The binder covers a patch of β-strands, with aromatic, aliphatic and polar side chains, and neighbouring loops on its target, an Ig-like domain-containing protein from the fish group Euteleosteomorpha.

Target: MLCHALFLVPRHATTLHLGPSGSRAPRLTAGDSISPDQDQLTGTEGKSVTMKCNYQTDYTPRLYWYKHDSDLQALQFILWKRAKGSTDEHIPDKRYESRTTDTSTELIIRELTLADTALYYCAIDTQ

Starting binder: QDLEAFAEAFRRAFIEAFGSARLRNVRVQARPEPRDGFVYLRLLVEYERDGRPFTMRLRFYVGPAQ

Folding the sequences together gives this model.
């Protein structure tokens, strides 16, 4: 019996309109930004999966990963790791790993199970 | 309301991940932040640790603007 885990990078849960009251365009300054590389990922039970978010910043912020279990409406902290390949990190659960570069953060989940199917969020510390 | 529910979910997650007897008065505000065709959630997290106040600001990617 082979099962696939489906991992979704966040898609939604906005409650308010996104009206054209946006800031300036074009924005050439480096407002801190982060976005996923792919909208959906799948994996094979027992194997690893890597999901990736790209970011842009002028400093070395902490980069966070969270998991949202839609059945329970519960958000779970997974890890943070400082940008640019720093060794500064906090990863309590050993099934998770993270790598950072100048422009990306990765979440690696080892030994996948069906319980890993969830919405995963990446976030950037904006200080 | 969805923003308040997300803020409460984050507050619980923050306490679960970093909570202890030393952590008090965790408050979380979440607001949408549309940018360049995408939507982010901006979170302001205020808390006390060992009697000292702290603030953390996060930006979550939510998805493309509608």

All structures and effects on binding here are a model's computed estimates, not measurements. Each candidate carries substitutions in the template, the best binder so far.

## Candidate 1

Problem: Would you expect Pro32Tyr with Tyr61Leu to loosen the binder's hold?

Solution: Yes, the predicted hold loosens, and the binder cannot be placed reliably. Pro32, in strand 1, has no lasting target contact, whereas Tyr61, in strand 3, rests on the target's Ser35 and Pro36. Losing a ring against proline may be costly, but neither substitution is tested alone.

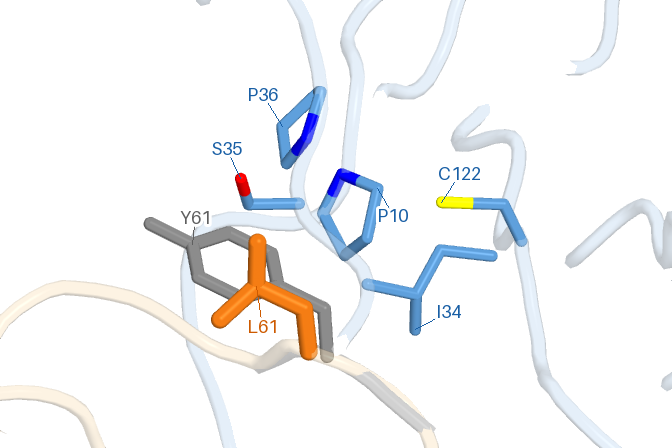
Tyr61Leu, overlaid on the template's pose near target Ile34, Ser35 and Pro36, with the old side chain gray, the new one orange and target residues blue. Dashes in these pictures mark polar contacts in a single prediction; the discussion ignores those that don't recur across predictions.

## Candidate 2

Problem: What does Pro32Leu do to binding?

Solution: It greatly strengthens predicted binding and becomes the template. Neither side chain keeps a target contact, but the pose shifts and binder Arg57 gains a backbone hydrogen bond to target Thr126. Replacing proline restores a backbone NH, which may steady strand 1.

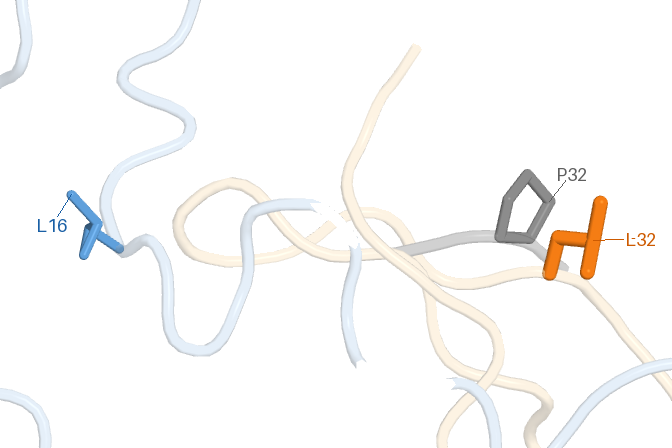
Pro32Leu near target Leu16.

## Candidate 3

Problem: Does the binder bind better with Asp36Ser and Leu58Glu?

Solution: No, it is predicted to bind far worse, with no dependable pose. Asp36, in a loop, only grazes target Thr29, while Leu58, in strand 3, lies against target Tyr64 and Asp125. A new negative charge beside that aspartate is the likelier culprit, though not isolated.

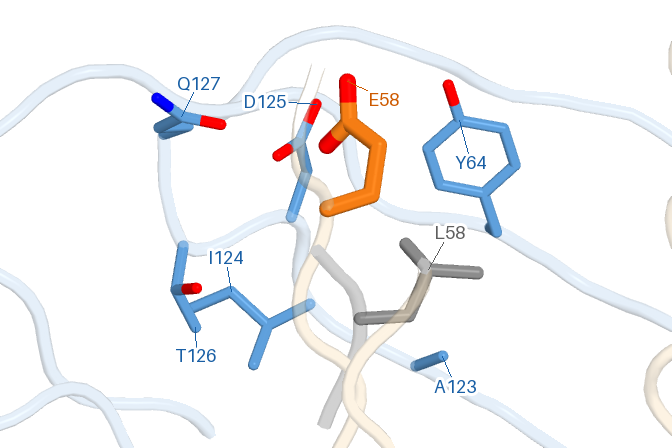
Leu58Glu, overlaid on the template's pose near target Tyr64 and Asp125.

## Candidate 4

Problem: Would you expect Arg57Leu to loosen the hold?

Solution: Yes, sharply in the model, which settles on no clear arrangement. Arg57, in strand 3, makes backbone hydrogen bonds with target Thr126 and leans on Gln127. Leucine could keep backbone bonds, so the long, polar side chain probably matters too.

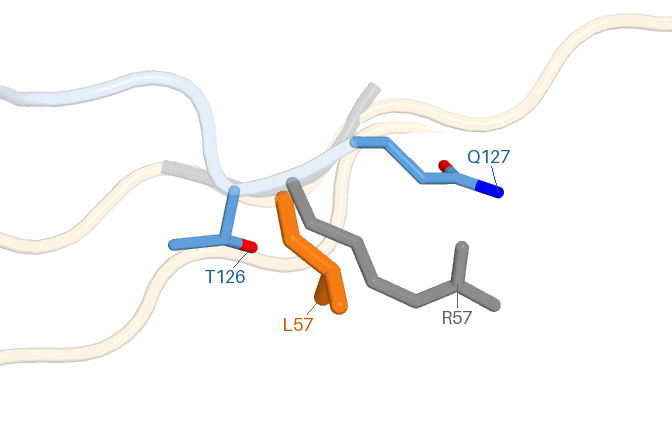
Arg57Leu, overlaid on the template's pose beside target Thr126 and Gln127.

## Candidate 5

Problem: What do Ala13His and Leu58Val do to binding?

Solution: They greatly weaken predicted binding and leave the docking uncertain. Ala13, in helix 1, sits against target Leu75, where histidine may be too bulky. Valine at 58 may fall short of target Tyr64 and Asp125. Either could be responsible.

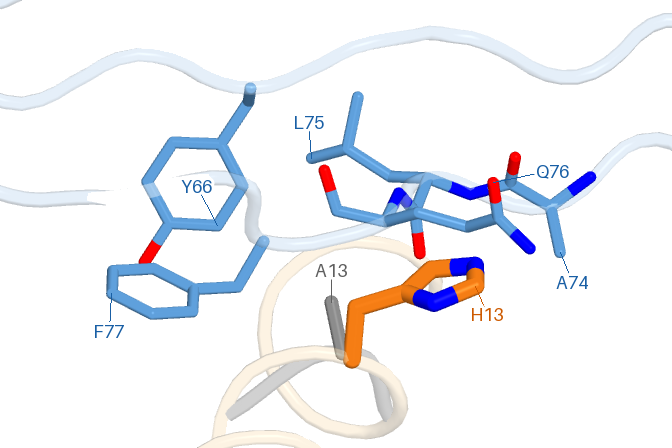
Ala13His, overlaid on the template's pose near target Tyr66, Leu75 and Phe77.

## Candidate 6

Problem: Does the binder bind better with Thr55Leu?

Solution: No, the prediction is worse. Thr55, in strand 3, brushes target Gln127, while leucine finds no steady partner. The binder shifts: its Phe18 meets target His90 and its Met56 meets target Tyr64, but its Arg57 loses a backbone hydrogen bond to target Thr126. That loss may outweigh the added packing.

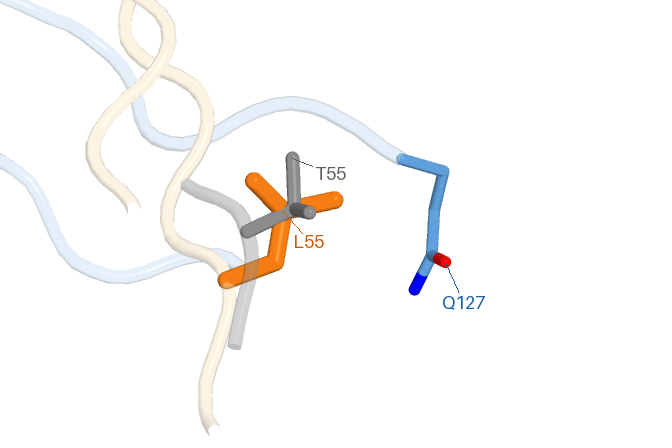
Thr55Leu beside target Gln127.

## Candidate 7

Problem: Would you expect Phe6Met to loosen the hold?

Solution: Yes, the modelled hold is far looser. Phe6, in helix 1, presses on target Leu75 and Tyr121; methionine keeps neither contact, and the pose moves. A flexible chain seems a poor replacement for a broad, rigid ring here.

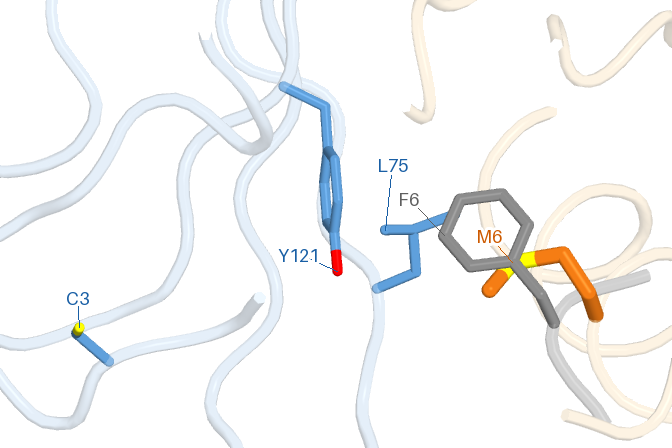
Phe6Met near target Leu75 and Tyr121.

## Candidate 8

Problem: What does Arg31Tyr do to binding?

Solution: It strengthens predicted binding and is carried forward. The pose shifts, but neither residue at this strand 1 position holds a target contact, so the contacts leave the gain unexplained.

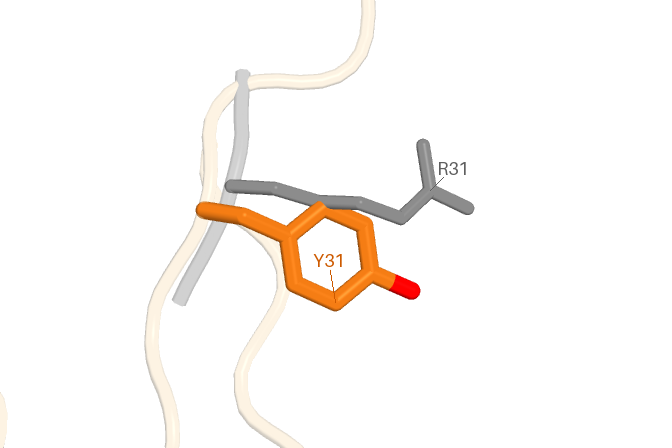
Arg31Tyr, with no target residue close enough to draw.

## Candidate 9

Problem: Does the binder bind better with Phe10Trp, Leu43Val and Val62Ala?

Solution: No, far worse by prediction. In helix 1, Trp10 lies on target Tyr66 and Leu75, as Phe10 does. Position 43, in strand 2, stays clear of the target. In strand 3, Val62 skims target Met1 and Leu2, and alanine only Leu2. Such small contact changes do not account for the drop.

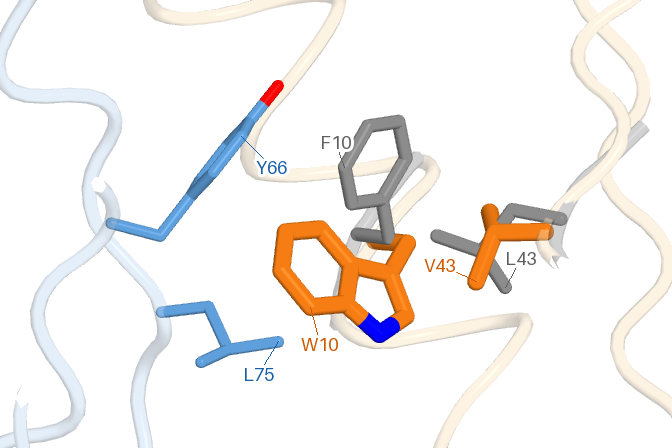
Phe10Trp and Leu43Val, with target Tyr66 and Leu75.

## Candidate 10

Problem: Would you expect Phe10Trp with Met56Leu to loosen the hold?

Solution: Yes, the computed hold loosens greatly, despite added contacts. Trp10 keeps its packing and hydrogen-bonds to target Tyr66. Leu56, in strand 3, touches target Asp125 as well as Tyr64, and binder Phe18 reaches target His90 as the pose shifts. Trp10 is shared with candidate 9, suggesting that its larger ring fits poorly.

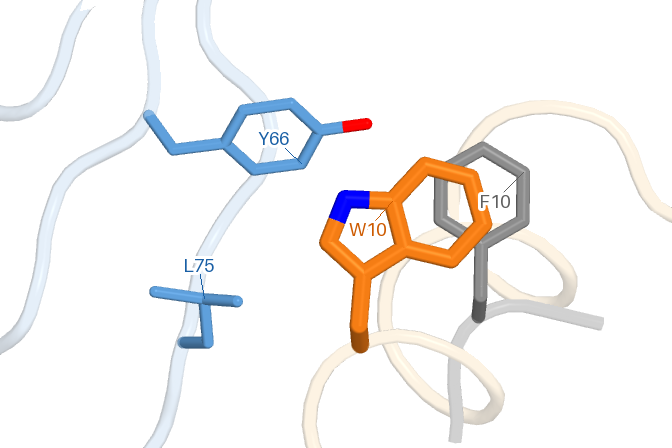
Phe10Trp against target Tyr66 and Leu75.

## Candidate 11

Problem: What do Ala17Leu and Met56Leu do to binding?

Solution: Predicted binding falls steeply, and no trustworthy pose emerges. In the template, Ala17 of helix 1 meets target Phe77, and Met56 meets target Tyr64. Leucine at 17 may push the helix off that phenylalanine, though the pairing prevents firm blame.

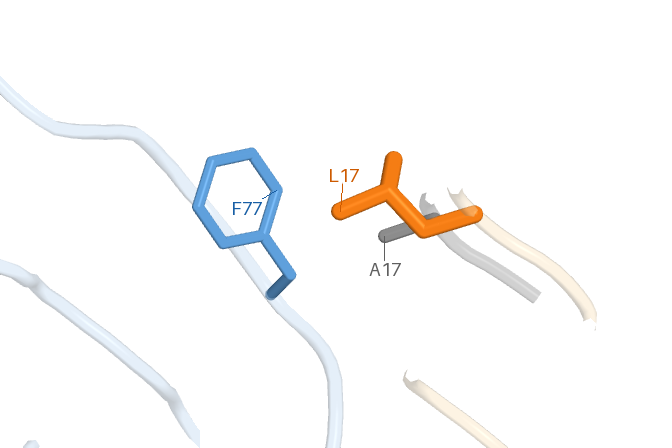
Ala17Leu, overlaid on the template's pose beside target Phe77.

## Candidate 12

Problem: Does the binder bind better with Phe38Asn and Val62Ala?

Solution: Yes, it is predicted to bind better, and both substitutions enter the template. Phe38, in strand 2, lightly touches target Arg24 and Arg27, contacts that asparagine gives up. Ala62 grazes target Met1 and Leu2, as valine does. Shedding a little-used hydrophobic ring may help, but the contacts offer no clear cause.

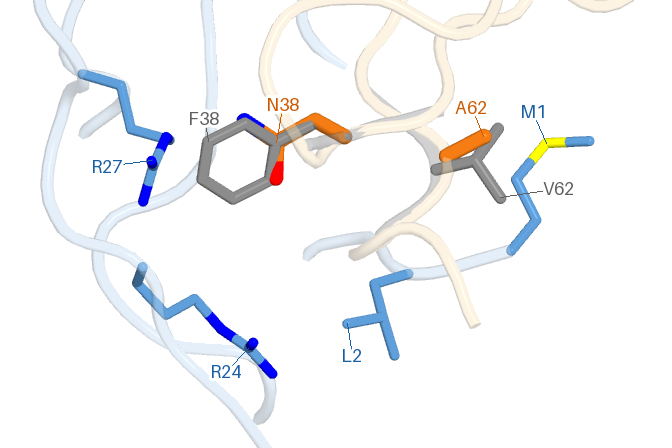
Phe38Asn and Val62Ala, with target Met1, Leu2, Arg24 and Arg27.

## Candidate 13

Problem: Would you expect Phe60Tyr to loosen the hold?

Solution: Yes, the predicted loss is large, and the binder's placement becomes doubtful. Phe60, in strand 3, nestles against target Tyr121, Cys122 and Ala123. Tyrosine adds only a hydroxyl, which presumably lacks room or a hydrogen-bonding partner there.

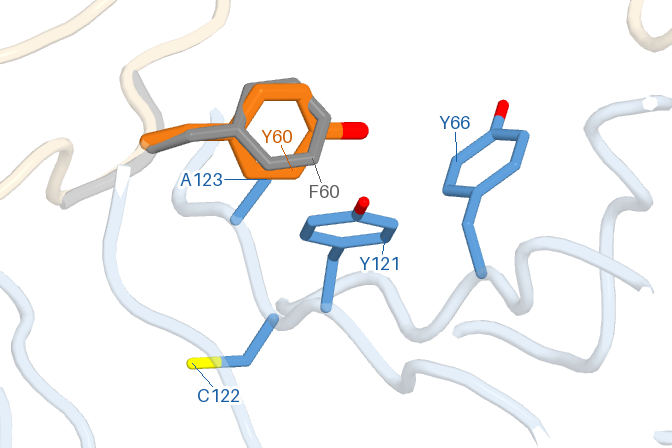
Phe60Tyr, overlaid on the template's pose near target Tyr66, Tyr121, Cys122 and Ala123.

## Candidate 14

Problem: What do Phe6Trp, Leu43Val and Met56Leu do to binding?

Solution: They strengthen predicted binding, and all three are kept. Phe6 touches only target Leu75 in this template, whereas Trp6 also reaches Tyr121. Leu56 adds target Asp125 to its Tyr64 contact, and Val43 stays off the interface. Binder Ala9, Phe18 and Leu58 gain contacts with target Leu75, His90 and Tyr66, respectively.

Fuller packing plausibly explains the gain, though no single substitution can claim it. Since Val43, Leu56 and Ala62 all appear in improved designs, suspicion grows on Trp10 and Leu17 in candidates 9 to 11.

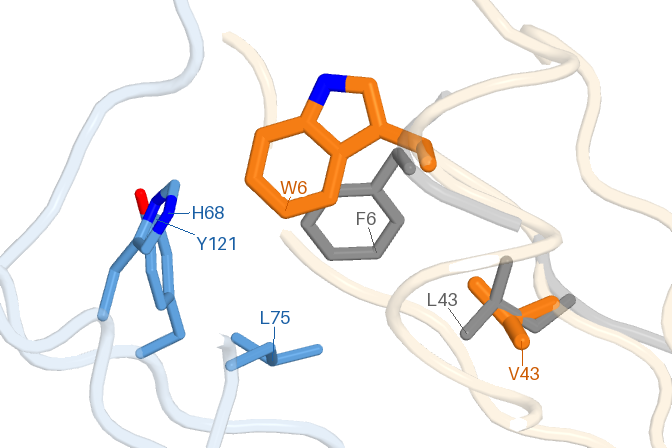
Phe6Trp and Leu43Val, with target His68, Leu75 and Tyr121.

## Candidate 15

Problem: Does the binder bind better with Arg59Glu?

Solution: No, it is expected to bind far worse, and its position is unresolved. Arg59, in strand 3, hydrogen-bonds to the backbone of target Asp32, pairs backbone to backbone with Ile124, and lies along Ile124 and Thr126. Glutamate lacks arginine's side-chain donors and may be repelled by that aspartate.

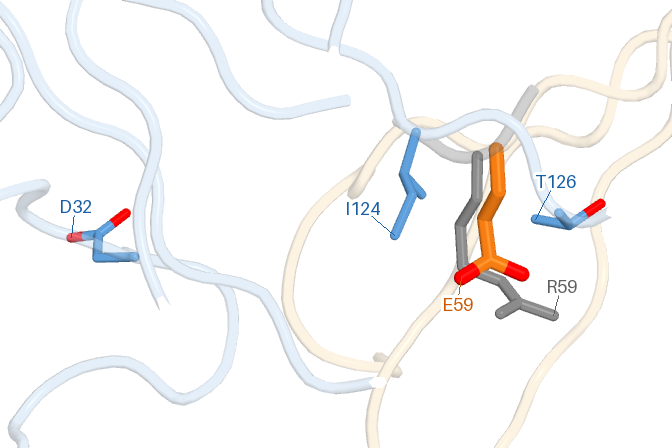
Arg59Glu near target Asp32, Ile124 and Thr126.

## Candidate 16

Problem: Would you expect Ala9Glu, Ala13Ile and Arg42Pro to loosen the hold?

Solution: Yes, drastically in the prediction, which yields no convincing complex. Both helix alanines rest on target Leu75, where charge or bulk may fit badly. Arg42 packs against and hydrogen-bonds to target Thr126; proline cannot offer that side-chain bond and may distort strand 2. Any of the three could contribute.

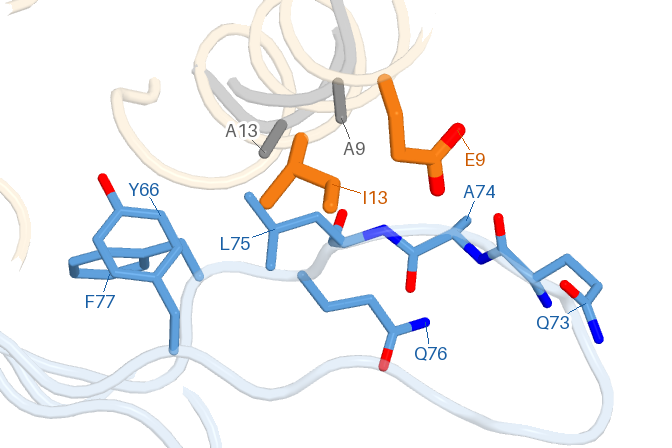
Ala13Ile and Ala9Glu, overlaid on the template's pose near target Tyr66, Leu75 and Phe77.

## What this target wants

The best design is candidate 14, which carries Phe6Trp, Arg31Tyr, Pro32Leu, Phe38Asn, Leu43Val, Met56Leu and Val62Ala. It is predicted to bind far better than the starting binder, with a confidently modelled interface.

Final binder: QDLEAWAEAFRRAFIEAFGSARLRNVRVQAYLEPRDGNVYLRVLVEYERDGRPFTLRLRFYAGPAQ

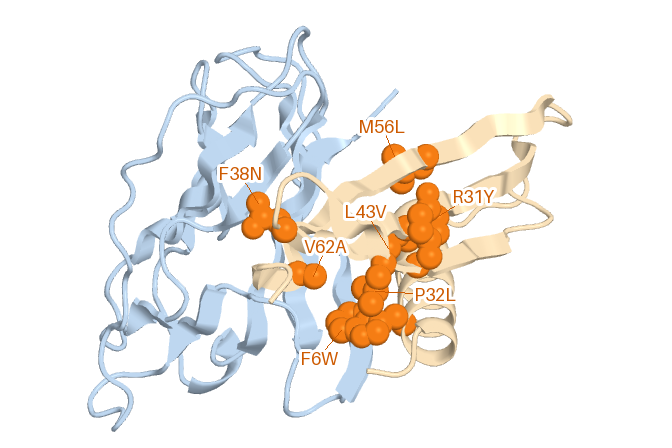
The final complex, with the target pale blue, the binder pale orange and side chains that differ from the start as orange spheres.

The predictions favor a binder whose strand 3 pairs with the target backbone at Ile124 and Thr126. Along that strand they favor arginine at 57 and 59, and an unadorned phenylalanine at 60 against target Tyr121 to Ala123. With less certainty, they favor leucine at 56 and 58 over target Tyr64 and Asp125, and tyrosine at 61 against target Pro36. Binder Arg35, Asp36 and Arg42 add hydrogen bonds to target loops.

Helix 1 covers target Tyr66, Leu75 and Phe77. The predictions favor an aromatic ring at 6 and, judging from combined substitutions, phenylalanine at 10 and small alanines at 9, 13 and 17. Away from direct contact, they favor Tyr31 and Leu32.

They count against methionine at 6, leucine at 55 or 57, glutamate at 59 and tyrosine at 60, and probably against tryptophan at 10, a negative charge at 58 and bulk in place of the helix alanines.